# Substitutions in a minibinder against a Thermoprotei zinc/iron-chelating domain-containing protein

The target was a zinc/iron-chelating domain-containing protein from Thermoprotei, or possibly one domain of it: MVTKSVGRGEVTFKCYRCAHCCFFTNPSDYPIVLEEEVEALRKLARERGIKVEFIKLTPPFYLWVIKGFCPFYDIRNRRCSIHSSKPTSCSMYPLILNVVTGEVSVSLLCDWVKENFSEVAASNPVTVFPNEFSKVIKLFKRLRSSKGGSSEQ

The starting design was a 70-residue minibinder: PPFRIRNLKDEAEKVDLSEYARYPGFRRALENAESVEIFVFEDPDGERFLVIVIRTRDGDVHTFIFPLPN

Here is the predicted structure of the unmutated complex.
Amino acid sequence: MVTKSVGRGEVTFKCYRCAHCCFFTNPSDYPIVLEEEVEALRKLARERGIKVEFIKLTPPFYLWVIKGFCPFYDIRNRRCSIHSSKPTSCSMYPLILNVVTGEVSVSLLCDWVKENFSEVAASNPVTVFPNEFSKVIKLFKRLRSSKGGSSEQ
Amino acid sequence: PPFRIRNLKDEAEKVDLSEYARYPGFRRALENAESVEIFVFEDPDGERFLVIVIRTRDGDVHTFIFPLPN
Repeated sequence: MVTKSVGRGEVTFKCYRCAHCCFFTNPSDYPIVLEEEVEALRKLARERGIKVEFIKLTPPFYLWVIKGFCPFYDIRNRRCSIHSSKPTSCSMYPLILNVVTGEVSVSLLCDWVKENFSEVAASNPVTVFPNEFSKVIKLFKRLRSSKGGSSEQ
Repeated sequence: PPFRIRNLKDEAEKVDLSEYARYPGFRRALENAESVEIFVFEDPDGERFLVIVIRTRDGDVHTFIFPLPN
């Protein structure tokens, strides 16, 4: 009898380099970036002759408008060409933080997630995605910092 | 050394879930909950966070992160 490939041990995320985190056809999937990340992205874009577009949201957030492949995605090597300088929301993929509700969800566009969905759905994302969840915490702390500052008046 | 979040099980037992019912997504998940798991994590700076995992009766899993004041 063959059952799930997920065994008795913990399953841990491993990126298949499937590119779904860097390809965008639905505006609801555009990355949220922090205001301090926008200038870094613009600088990298200028250095490479690339155009980038952002829509300002409630501070400190911007929406990064990407149609099709992210301009920093290296198709030949199947990786982000700015891997060491990724925005927080990109580095936490496939985890998604809804900054309004506090809900943490998992992108079903990720091939590893699709292949391992039954284990992912049954598990705590902290144990399945330890590195990515630390980035969710980083984003969450930035959100708190912004709101906490305003609460003191 | 990599950034690590510690799970503080004893602190998780003290959490009052009604404090979070003002969030509509959380309230809906809790109203349909089959099980609830609560994790209190502490980062190296001593800052604490709630992670609440709700399995609803329809089989879905919903995960929420909230601040936890010291």

The site comprised the target's N-terminal strand, a second strand carrying Glu103 and Val104, and a largely helical stretch from Phe117 to Arg144. All structures and binding changes here were computed rather than measured.

Each step altered the incumbent, meaning the best design so far. From here on, residues belong to the binder unless marked as the target's.

## Step 1: Phe49Leu, Val61Ala and Phe64Leu

Phe49 lay on strand 2, Val61 and Phe64 on strand 3. Their contacts were unknown, because the starting design could not be placed reliably on the target. Against that baseline, these substitutions lowered predicted affinity. The variant's placement was also uncertain, leaving the loss unexplained.

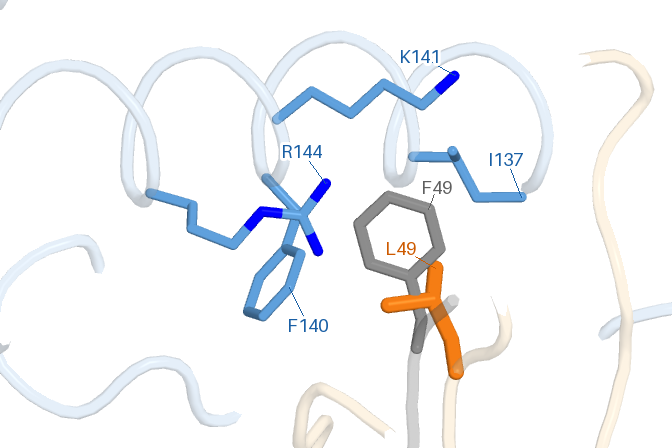
Phe49Leu near target Ile137, Phe140 and Lys141, with the old side chain gray, the new one orange and target residues blue. Each close-up shows one of several predicted models, with close polar atoms joined by dashes; the text goes by what most predictions agree on, which may be fewer bonds.

## Step 2: Phe49Trp and Pro67Glu

Neither Phe49 nor Pro67, on strand 3, had an assignable partner. The variant's computed affinity seemed about the same as the incumbent's, and it was not kept. It did settle into a pose, with Trp49 against target Ile137, Phe140 and Lys141, and Glu67 salt-bridged to target Arg144. Why that brought no gain was unclear.

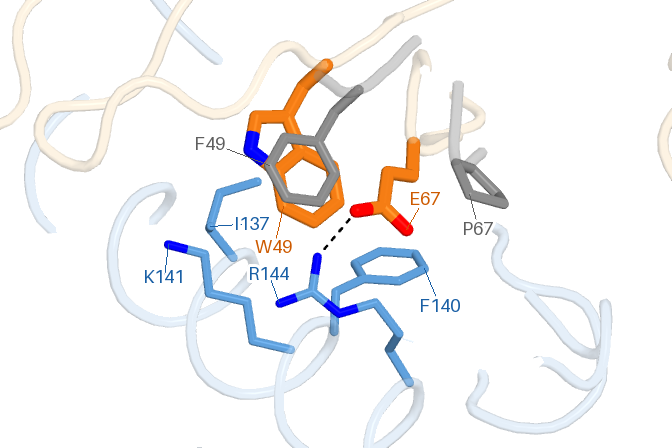
Phe49Trp and Pro67Glu with target Ile137, Phe140, Lys141 and Arg144.

## Step 3: Asp43Ala, Arg55Glu and Thr63Pro

The original residues, one on each strand, had no defined contacts. Recognition of the target was predicted to deteriorate with these substitutions. No dependable pose emerged. Proline lacks the amide hydrogen used in strand pairing, but its effect was not isolated.

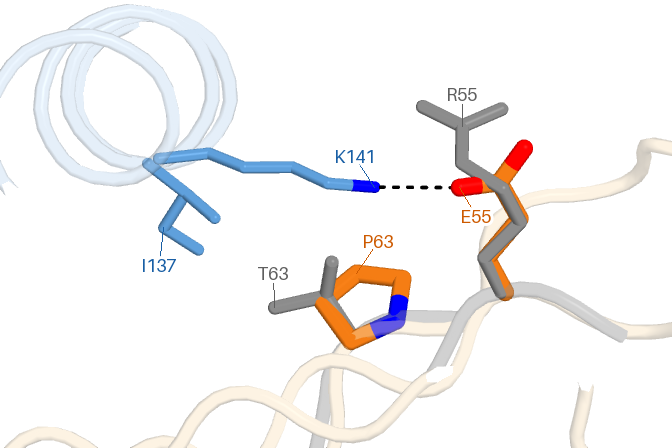
Thr63Pro and Arg55Glu with target Ile137 and Lys141, the old binder superposed on the new pose.

## Step 4: Glu47Gly

Glu47, on strand 2, had no known partner. Relative to the incumbent, glycine reduced modelled affinity. The complex stayed ill-defined, though a lost charge or a more flexible strand could have contributed.

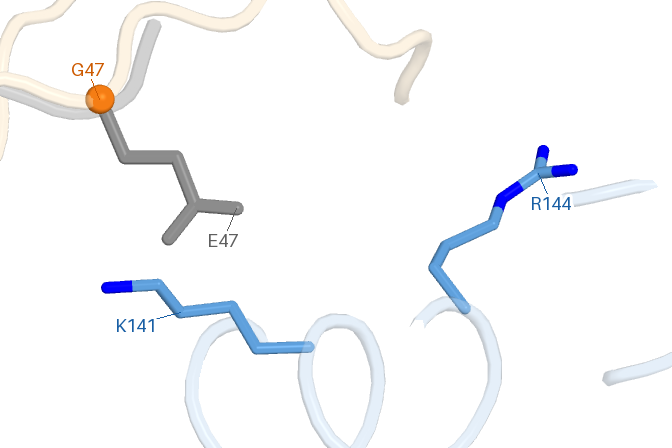
Glu47Gly with target Lys141 and Arg144.

## Step 5: Ile65Gln

Ile65 sat on strand 3, its contacts undetermined. The glutamine variant's predicted affinity appeared lower than the incumbent's. There was no trustworthy pose, but a polar amide may have been a poor replacement for a hydrophobic, strand-favoring side chain.

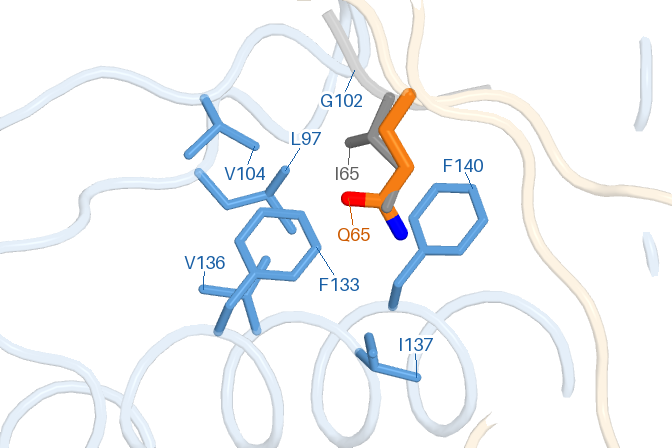
Ile65Gln with target Val104, Phe133, Ile137 and Phe140.

## Step 6: Asp43Ile, Glu47Gln and Phe64Leu

These substitutions removed two carboxylates and an aromatic ring, none with established contacts. Recognition was expected to worsen as a result. The binder again lacked a clear position, and no single change could be blamed.

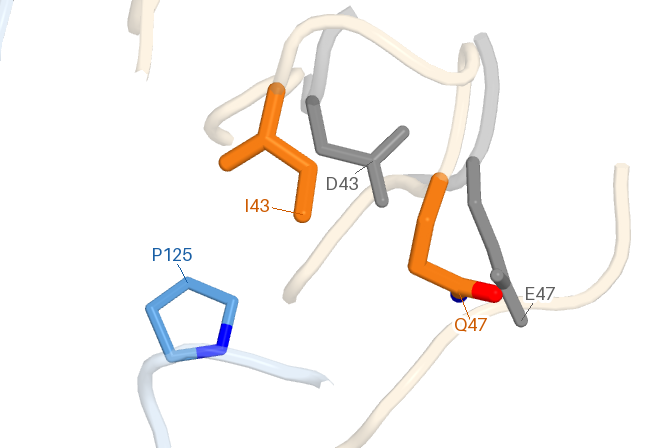
Glu47Gln and Asp43Ile with target Pro125, the old binder superposed on the new pose.

## Step 7: Ile65Met

Ile65, still without assigned partners, became an unbranched hydrophobic residue. This lowered computed affinity relative to the incumbent. No contacts could be trusted, but the result suggested that hydrophobicity alone was insufficient here.

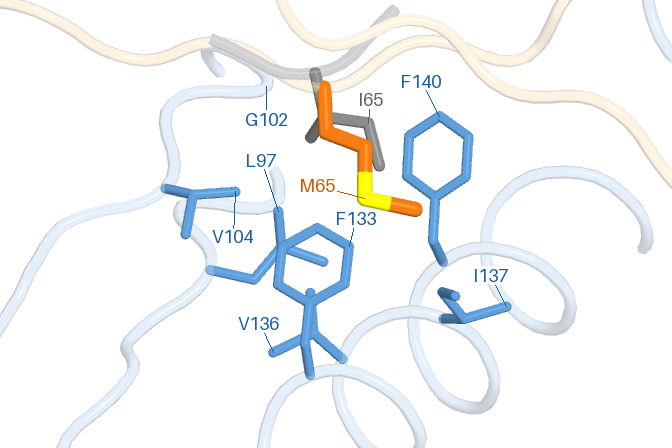
Ile65Met with target Val104, Phe133, Ile137 and Phe140.

## Step 8: Glu47Asn, Phe49Leu and Arg55Ala

All three residues lay on strand 2, with unknown contacts. The variant's modelled affinity seemed lower than the incumbent's, and no reliable pose explained why. Phe49Leu had now appeared in two losses, though never alone.

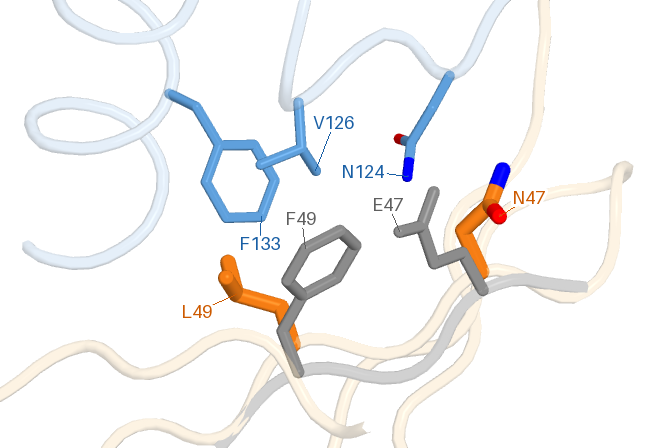
Phe49Leu and Glu47Asn with target Asn124, Val126 and Phe133, the old binder superposed on the new pose.

## Step 9: Ile65Trp

Here a bulky indole replaced Ile65, whose partners remained undefined. Recognition was predicted to deteriorate, and placement stayed uncertain. Taken with glutamine and methionine, this suggested a preference for isoleucine's compact, β-branched shape.

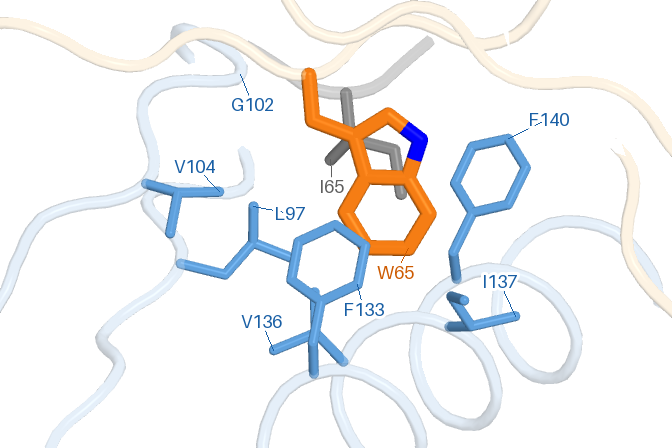
Ile65Trp with target Val104, Phe133, Ile137 and Phe140.

## Step 10: Glu37Asn, Phe39Ile and Phe41Tyr

These residues alternated along strand 1, without assignable contacts. With the starting design still the baseline, the substitutions raised predicted affinity greatly, and the variant became the incumbent.

The binder now had a defined pose. Tyr41 lay against target Val126, Phe133 and Ile137, Ile39 met target Asn124, and Asn37 had no persistent partner. This face of the strand probably fitted the target's hydrophobic patch better, although the credit belonged to the three changes jointly.

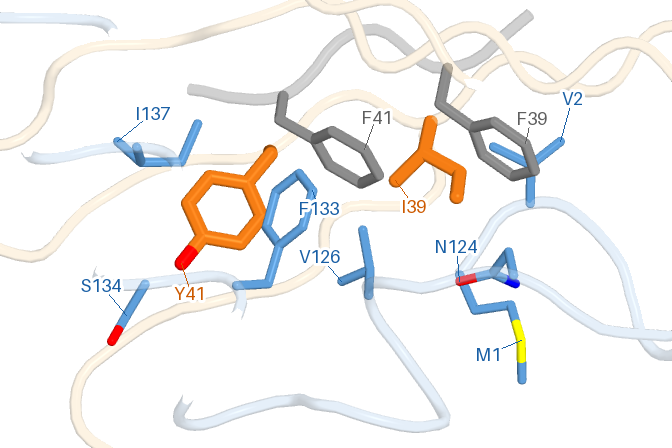
Phe41Tyr and Phe39Ile with target Asn124, Val126, Phe133 and Ile137.

## Step 11: Gly25Arg

Gly25, in helix 3, made no consistent contact with the target. The arginine variant's computed affinity appeared higher than the incumbent's, and it was carried forward.

Arg25 rested on target Thr101 and formed a salt bridge with target Glu103. That pairing plausibly helped, as might arginine's greater helix propensity, but the pose also shifted, so the gain need not have been purely local.

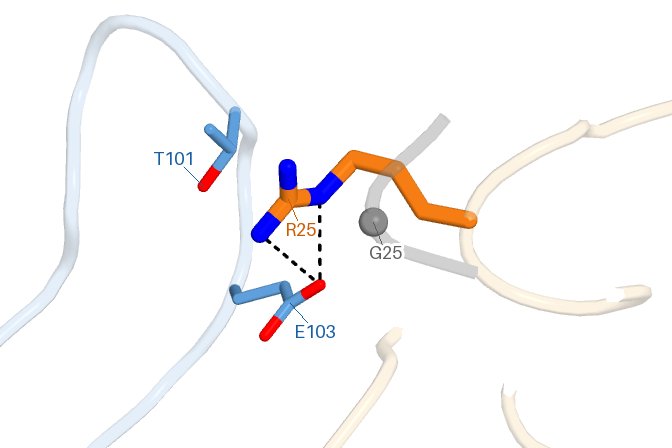
Gly25Arg with target Thr101 and Glu103.

## Step 12: Arg25Lys and Asn37Tyr

Arg25 engaged target Thr101 and Glu103, while Asn37 now hydrogen-bonded to target Ser5 and Asn124. With both replaced, recognition was predicted to decline.

Lys25 preserved the packing and salt bridge, whereas Tyr37 gave up the hydrogen bonds and leaned on target Lys4. Position 37 was therefore the likelier cause, though neither change was tested separately.

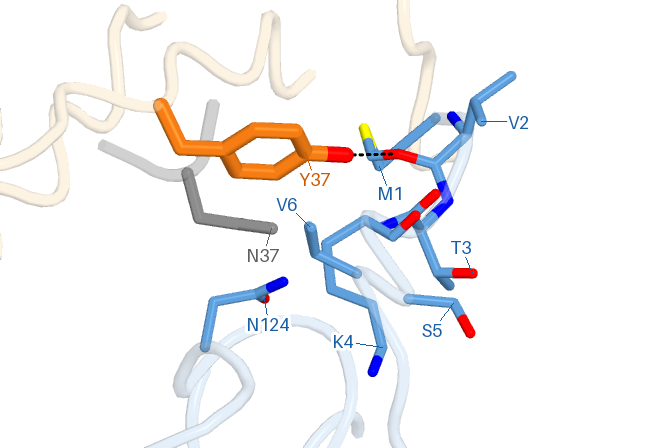
Asn37Tyr with target Lys4, Ser5 and Asn124.

## Step 13: Arg25Gln and Ser35Lys

Arg25 paired with target Glu103, and Ser35, on strand 1, touched target Thr3. Against the incumbent, these substitutions lowered modelled affinity.

Neutral Gln25 still reached target Thr101 but could not form the salt bridge, and Lys35 held no steady contact. Either loss could have accounted for the decline.

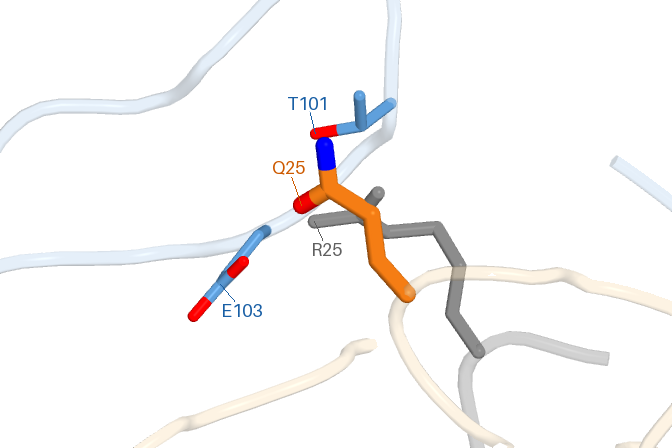
Arg25Gln with target Thr101 and Glu103.

## Step 14: Lys9Arg and Arg55Leu

Lys9, in helix 1, lay against target Val6, and Arg55 hydrogen-bonded to the backbone of target Ala121. The variant's predicted affinity seemed higher, making it the new incumbent.

Yet Arg9 only grazed target Val6 and Arg8, and Leu55 scarcely reached target Ala121. These sparser contacts did not explain the gain.

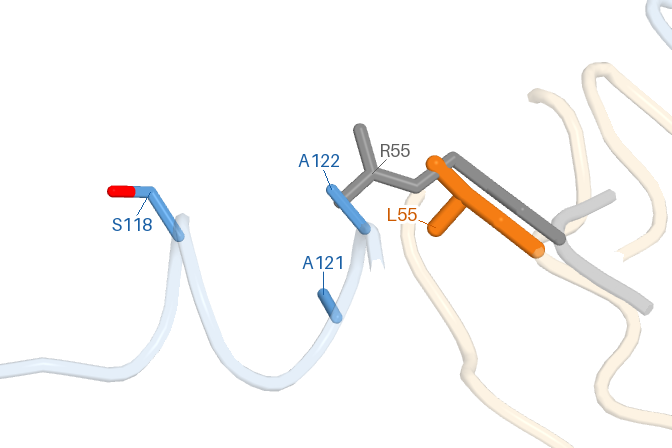
Arg55Leu with target Ser118, Ala121 and Ala122.

## Step 15: Arg25Asp and Asn37Glu

In the incumbent, Arg25 still paired with target Glu103, and Asn37 linked target Ser5 and Asn124. With acids at both positions, recognition was expected to deteriorate sharply.

Asp25 lost the salt bridge and merely brushed target Thr101, while Glu37 touched target Asn124 without the hydrogen bonds. Elsewhere, Glu13 left target Val6, and Pro2, Phe3 and Ile5 met target Ser134, Pro130 and Val126, respectively. The lost polar interactions, perhaps with repulsion from target Glu103, probably outweighed this new packing.

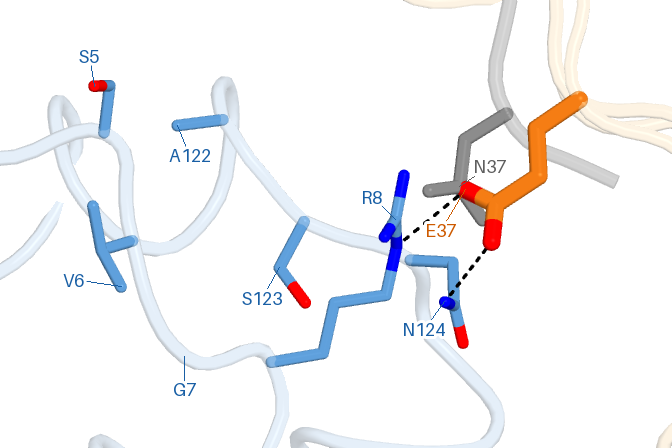
Asn37Glu with target Ser5, Arg8 and Asn124.

## Step 16: Val61Pro

Val61 sat against target Ala121. Proline kept computed affinity near the incumbent's level and was not adopted.

Pro61 touched target Phe117 as well as Ala121, and Arg9 settled onto target Val6, but His62 lost its hydrogen bond to target Glu103. The gains and loss may have cancelled.

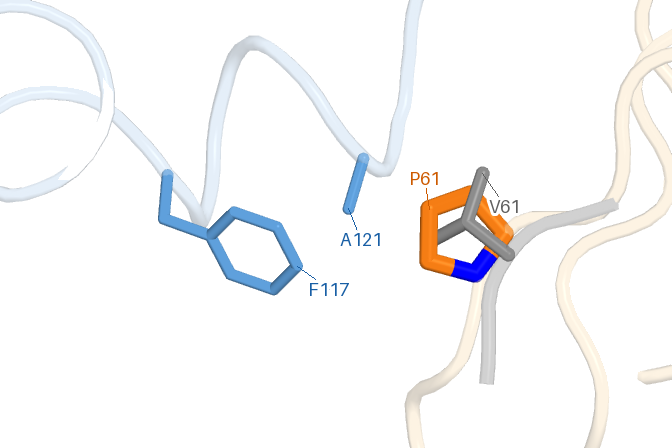
Val61Pro with target Phe117 and Ala121.

## The final design

The best design came from step 14 and carried Lys9Arg, Gly25Arg, Glu37Asn, Phe39Ile, Phe41Tyr and Arg55Leu. Its interface was modelled confidently, and its predicted binding was far better than the starting design's.

Its sequence was: PPFRIRNLRDEAEKVDLSEYARYPRFRRALENAESVNIIVYEDPDGERFLVIVILTRDGDVHTFIFPLPN

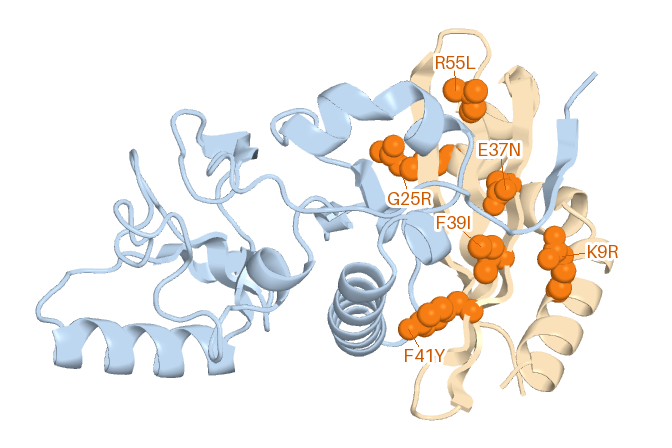
The final complex, with the target pale blue, the binder pale orange and side chains that differ from the start as orange spheres.

## What this target wants from a binder

The predictions favored backbone pairing with both target strands. Glu34, Val36 and Ile38 ran alongside target Thr3, Ser5 and Gly7, while Thr63 paired with target Val104, which argues against proline at 63.

They also favored hydrophobic cover for target Val126, Phe133, Ile137 and Phe140, supplied by aromatic Tyr41 and Phe49 and β-branched Ile39, Val51 and Ile65. Glutamine, methionine and tryptophan at 65 all fared worse, albeit before the binder had a defined pose.

Around that core, the models preferred a long, positive side chain at 25 facing target Glu103, and a small amide at 37 between target Ser5 and Asn124. Acidic Asp43, Asp45 and Glu47 complemented target Lys141, with Glu47 also reaching target Arg144. The predictions discouraged glycine at 47, neutral or acidic residues at 25, and tyrosine or glutamate at 37, although much of the evidence at the last two positions came from combined substitutions.